# Editing a nanobody against a Bacillaceae DUF1450 protein

The starting design is a nanobody that lays all three CDRs across the helices and one strand of a DUF1450 domain-containing protein from Bacillaceae. Every structure and binding effect here is a computed estimate, presumably reasonable but never measured.

Target sequence: MGLFSKKNKPGKLYFCTNNLNRFYDDDAFDRLESFVDEHGLKVREMDCLSYCEECECSPYALFNREFIAADTPDELIEKLKRRVSEG

Starting nanobody: EVQLVESGGGLVQAGGSLRLSCVASGIGARQYLMAWYRQPPGNERDWVATIIFSDTDYADSVKGRFTVSRDNAKNTLYLQMNSLEPEDTATYYCWDTLKRIWGQGTLVTVSS

Predicted starting complex, target first:
Amino acid sequence: MGLFSKKNKPGKLYFCTNNLNRFYDDDAFDRLESFVDEHGLKVREMDCLSYCEECECSPYALFNREFIAADTPDELIEKLKRRVSEG
Amino acid sequence: EVQLVESGGGLVQAGGSLRLSCVASGIGARQYLMAWYRQPPGNERDWVATIIFSDTDYADSVKGRFTVSRDNAKNTLYLQMNSLEPEDTATYYCWDTLKRIWGQGTLVTVSS
């Protein structure tokens, strides 16, 4: 069904702009881009995701409405990879 | 410090095409999360298209006619505009979402 009429349903990732700017350098952004492109994920960015206190403490994302955080961008990407594979 | 400079605007007849460019310059000029907006004369700035990494999204009014793309080697964002209509007349701005900066704008005028 999905192979001929439409793309696979992508997961949705939401990021906070301030969180991205605080914790990601260019190398981390490149790795995030590779992960997103590899899995065909839809990415949205917002100024405020209502996790402002968490936003100052660690990199985080919302994936399909689930809050996911880690100590580094690379660890966050690994957690997201597990969530994508558990589908 | 990063600067965004749009170009490619001009006068075109309805049904025509234009390609806009947004060149980023300066240290850290990579364009990961970018958007195009437009401001029709006397109106507010309206969202046109977004590109986040390789994922693109478009306002309904431009879907199928406009295509956003990015050339990372040139730090350049493009907006290919086809089948232009008079209501597409506006100043077009690129927006860097991470850096929170606007370009200066490029005027597109579509005559009937």

Numbering runs sequentially along each chain, without an antibody scheme. CDR1 faces the target's acidic D26 and D30. CDR2 covers the target's L32 to D37 helical stretch and its K42 to R44 strand, while CDR3 reaches target L20, N21 and F29. The nanobody's framework adds a salt bridge from R70 to target E33.

## Y32F and I52H

Binder Y32 rests on target F29 and hydrogen bonds to D30 and the D26 backbone, while binder I52 lies against target V43 and R44. The variant ranks worse than the start. It has no reliable pose, so the lost hydroxyl and the more polar histidine both remain suspects.

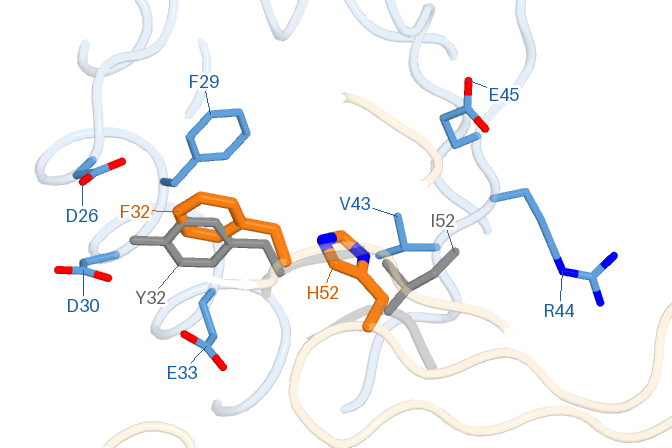
Y32F and I52H overlaid on the earlier pose near target D26, D30 and V43, with old side chains gray, new ones orange and target residues blue. Here and below, any dashes link polar atoms that lie close in one sampled model; the discussion ignores those that don't recur across predictions.

## L98H

In CDR3, L98 touches target L20 and F29, and its backbone hydrogen bonds to target N21. The predicted effect of histidine is negative. Its placement is uncertain, but a polar ring plausibly suits this hydrophobic patch less well.

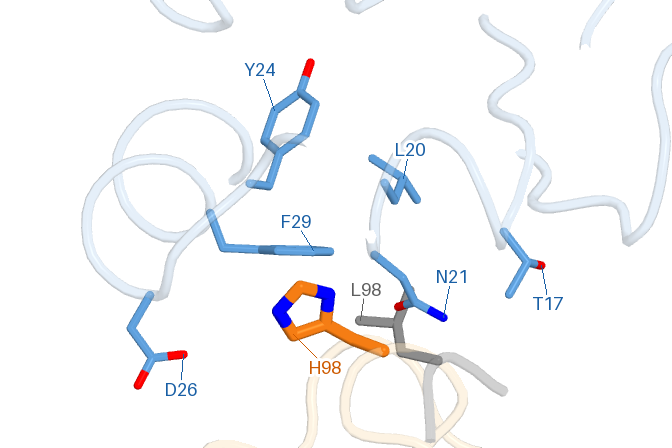
L98H beside target L20, N21 and F29.

## I52G and L98V

These edits remove the side chain lying on target V43 and R44 and shorten the one on target L20 and F29. Together they are predicted to be deleterious. No dependable pose emerges, and lost hydrophobic contact at either site could be responsible.

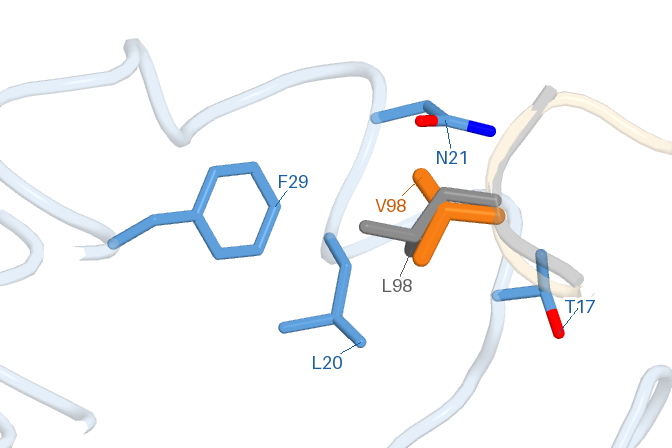
L98V superimposed on the earlier pose, near target L20 and F29.

## F53G

Binder F53 sits against L32, E33 and V36 of the target helix. Glycine ranks worse, with no clear docking position. This lone edit suggests that the ring's packing matters, though glycine may also loosen CDR2.

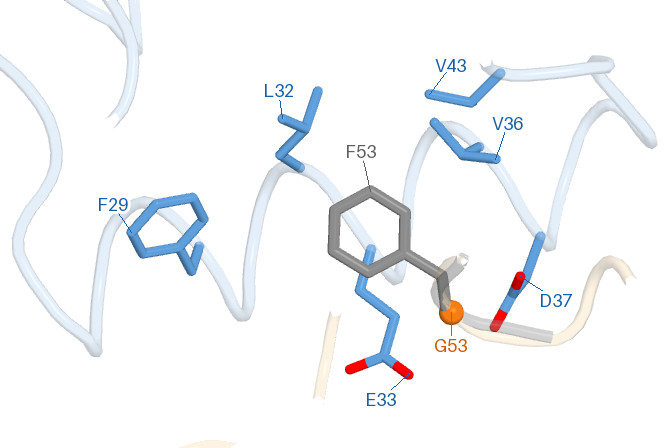
F53G on the earlier pose, facing target L32, E33 and V36.

## S54W and T56V

Binder S54 hydrogen bonds to target D37, whereas binder T56 only grazes target K42. The pair has a negative predicted effect. The new contacts are unresolved, but tryptophan may be too bulky to replace serine's small hydrogen bond donor.

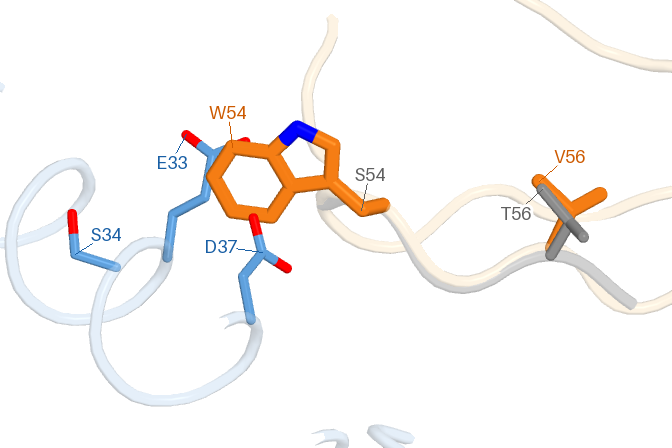
S54W and T56V overlaid on the earlier pose by target E33, S34 and D37.

## R30Y

In CDR1, R30 forms a salt bridge with target D30. Tyrosine is predicted to be deleterious. There is no trustworthy pose, but losing a positive charge beside an acidic surface is the likely cost.

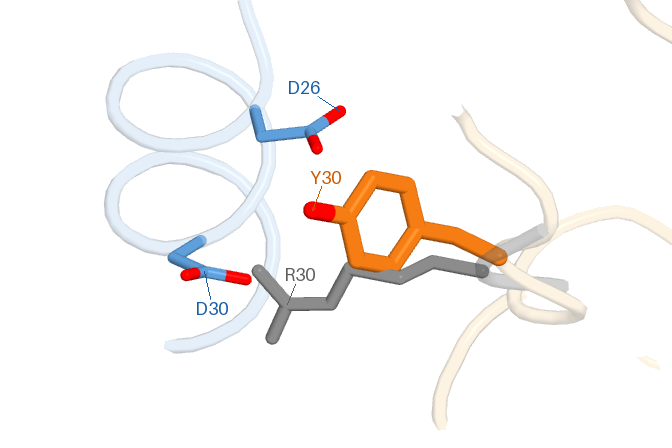
R30Y placed on the earlier pose with target D26 and D30.

## L33V and F53N

Binder L33 leans on target E45, and binder F53 covers the helix around target V36. This variant ranks worse and cannot be placed reliably. Losing the aromatic ring would fit the F53G result, although the shorter valine may contribute.

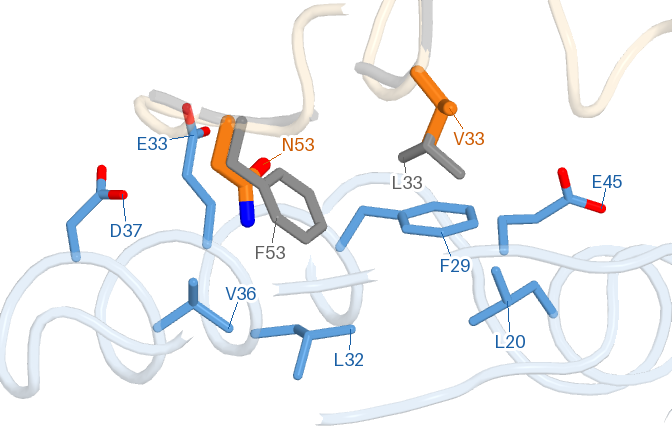
F53N and L33V on the earlier pose, with target L32, V36 and E45.

## Y32F and R100L

The first edit removes the hydroxyl that bonds to target D26 and D30, and the second replaces an arginine bonded to target N18. The predicted effect is negative. No firm pose results, and since both edits strip out hydrogen bond donors, either could be the cause.

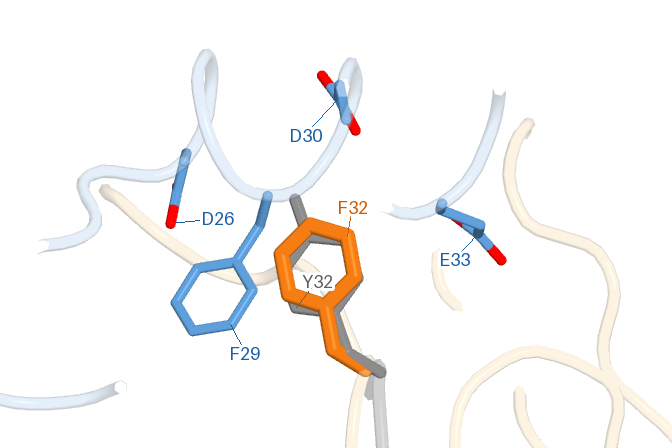
Y32F among target D26, F29, D30 and E33.

## Y32W and R100K

The same positions change again: binder Y32, on target D26, F29 and D30, and binder R100, bonded to target N18. This variant ranks better and becomes the working design.

W32 hydrogen bonds to target D26 and spreads over F29, D30 and E33, while K100 makes a salt bridge with target D47. Unlike phenylalanine and leucine, these replacements keep a donor at 32 and a charge at 100. That may explain the difference, but neither edit is tested alone.

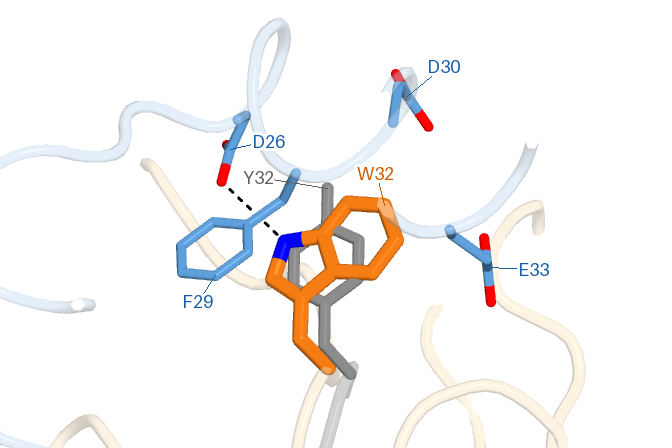
Y32W against target D26, F29, D30 and E33.

## I52V and D55P

Binder I52 contacts target V43 and R44. Binder D55 lies against target K42, pairs with its charge and hydrogen bonds to the V43 backbone. The variant ranks far worse than the working design. Its pose is undetermined, but proline probably disrupts the polar contacts and loop shape, and valine offers less packing surface.

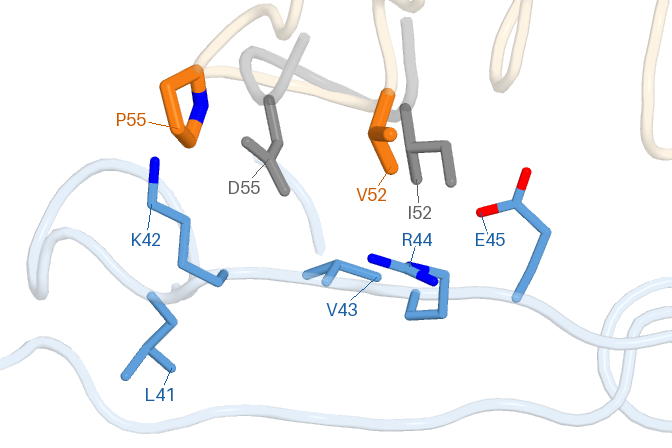
D55P and I52V along target K42, V43 and R44.

## F53P and S54T

In the working design, F53 touches target F29, L32, E33 and V43, and S54 still bonds to target D37. The edits are predicted to be strongly deleterious, leaving no credible pose. Trading the ring for a backbone-constraining proline seems the likelier cause, though threonine is not cleared.

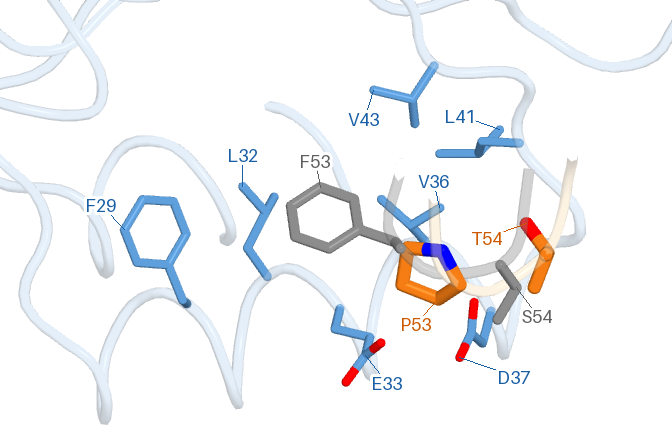
F53P and S54T superimposed on the earlier pose near target L32, E33 and D37.

## D55T

This edit replaces the aspartate that pairs with target K42 and bonds to the V43 backbone. The predicted effect is positive, so T55 joins the working design.

Threonine keeps the backbone hydrogen bond and rests on both K42 and V43 of the target. Elsewhere, binder L33 gains contact with target L20. The salt bridge appears dispensable when the replacement adds packing and preserves the hydrogen bond, which a proline side chain cannot make.

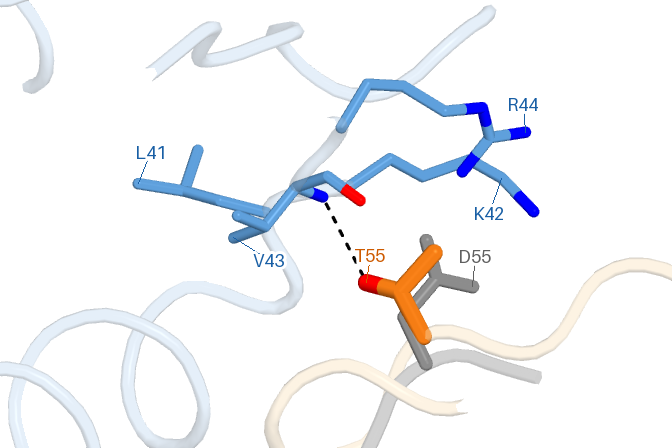
D55T beside target K42 and V43.

## L33F and T97M

Binder L33 now touches target L20, while binder T97 only brushes target T17 and E45. Enlarging both is predicted to be beneficial, and both edits are carried forward.

F33 covers target T17 and L20, and M97 lies along target E45. Their neighbors adjust: W32 moves its hydrogen bond from target D26 to E33 and its packing from D30 to D26. Binder K100 gains a hydrogen bond to target T17, and R30 loses contact with target D26. Fuller packing is a plausible explanation, with the credit undivided between the two edits.

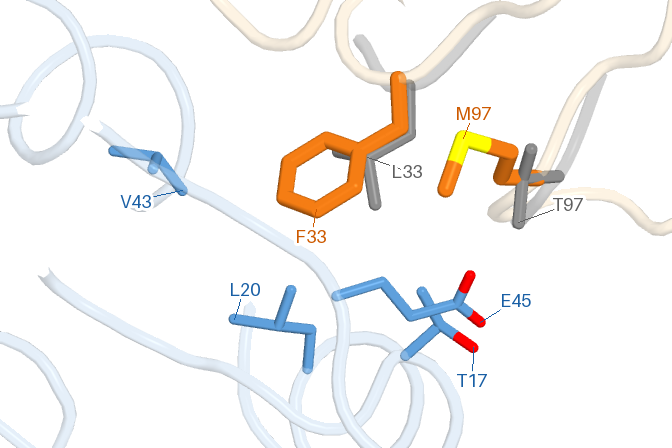
L33F and T97M near target T17, L20 and E45.

## L98Y

Binder L98 now nestles among target T17, L20, N21 and F29, with its backbone bonded to N21. Tyrosine ranks far worse.

Y98 still touches target L20, N21 and F29 and hydrogen bonds to N21, but the backbone bond and T17 contact are gone. Binder F33 and F53 both gain contact with target F29. The contacts hardly explain so large a drop, though the bigger ring may displace the loop.

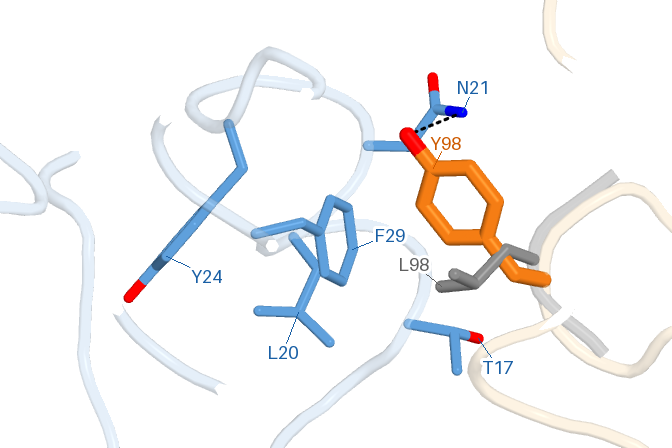
L98Y among target T17, L20, N21, Y24 and F29.

## F53E and K100A

Binder F53 lies on target L32, E33, V36 and V43, and binder K100 bonds to target T17. The predicted effect is strongly negative, with no reliable pose. Glutamate would put a negative charge on a largely hydrophobic patch beside target E33 and D37, and alanine removes a donor as well.

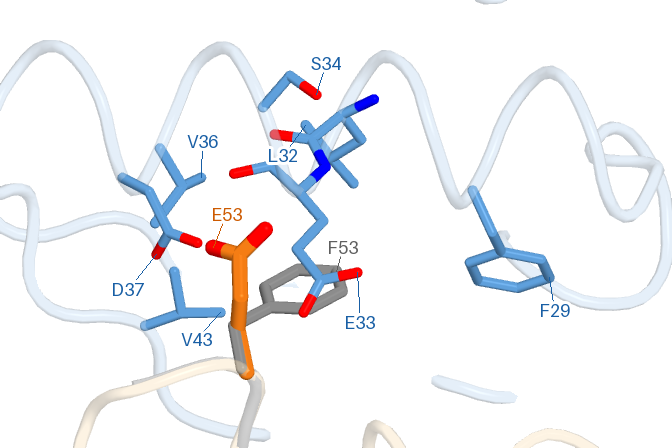
F53E overlaid on the earlier pose by target L32, E33, V36 and V43.

## D57N and L98G

Binder D57 makes a salt bridge with target R44, while L98 fills the site at target L20 and F29. This pair ranks far worse. The new contacts are unknown, but emptying the leucine site fits the earlier results there, and neutralizing D57 may add to the loss.

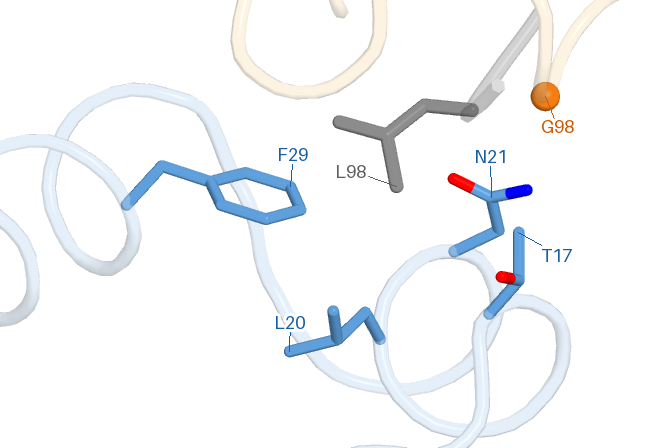
L98G with target T17, L20, N21 and F29.

## The final design

The best design carries Y32W, L33F, D55T, T97M and R100K. It ranks far better than the start, and its predicted interface is moderately confident.

Final nanobody: EVQLVESGGGLVQAGGSLRLSCVASGIGARQWFMAWYRQPPGNERDWVATIIFSTTDYADSVKGRFTVSRDNAKNTLYLQMNSLEPEDTATYYCWDMLKKIWGQGTLVTVSS

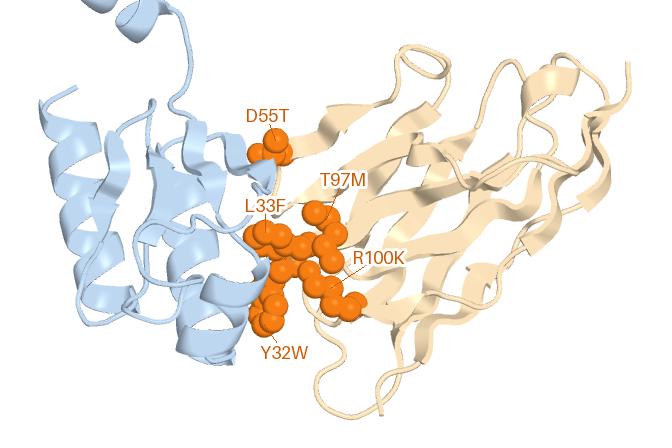
The final complex, with the target pale blue, the binder pale orange and side chains that differ from the start as orange spheres.

## What this target wants from a binder

The predictions favor two hydrophobic anchors: phenylalanine at binder position 53, against target L32, V36 and V43, and leucine at 98, against target L20 and F29. Every variant that changes either ranks worse. Around them, they favor fuller packing from F33 with M97, a hydrogen bonding aromatic in W32 alongside K100, and threonine at 55 to meet the target's strand.

The favored designs also keep polar partners for the target's charges: binder R30 for D30, R70 for E33, S54 for D37 and D57 for R44. Of these, only R30 is tested alone.

The predictions argue against shrinking the anchors, making them polar or putting tyrosine at 98. On the weaker evidence of paired edits, they also discourage proline in CDR2, replacing I52, adding bulk at 54 and removing the donors at 32 and 100.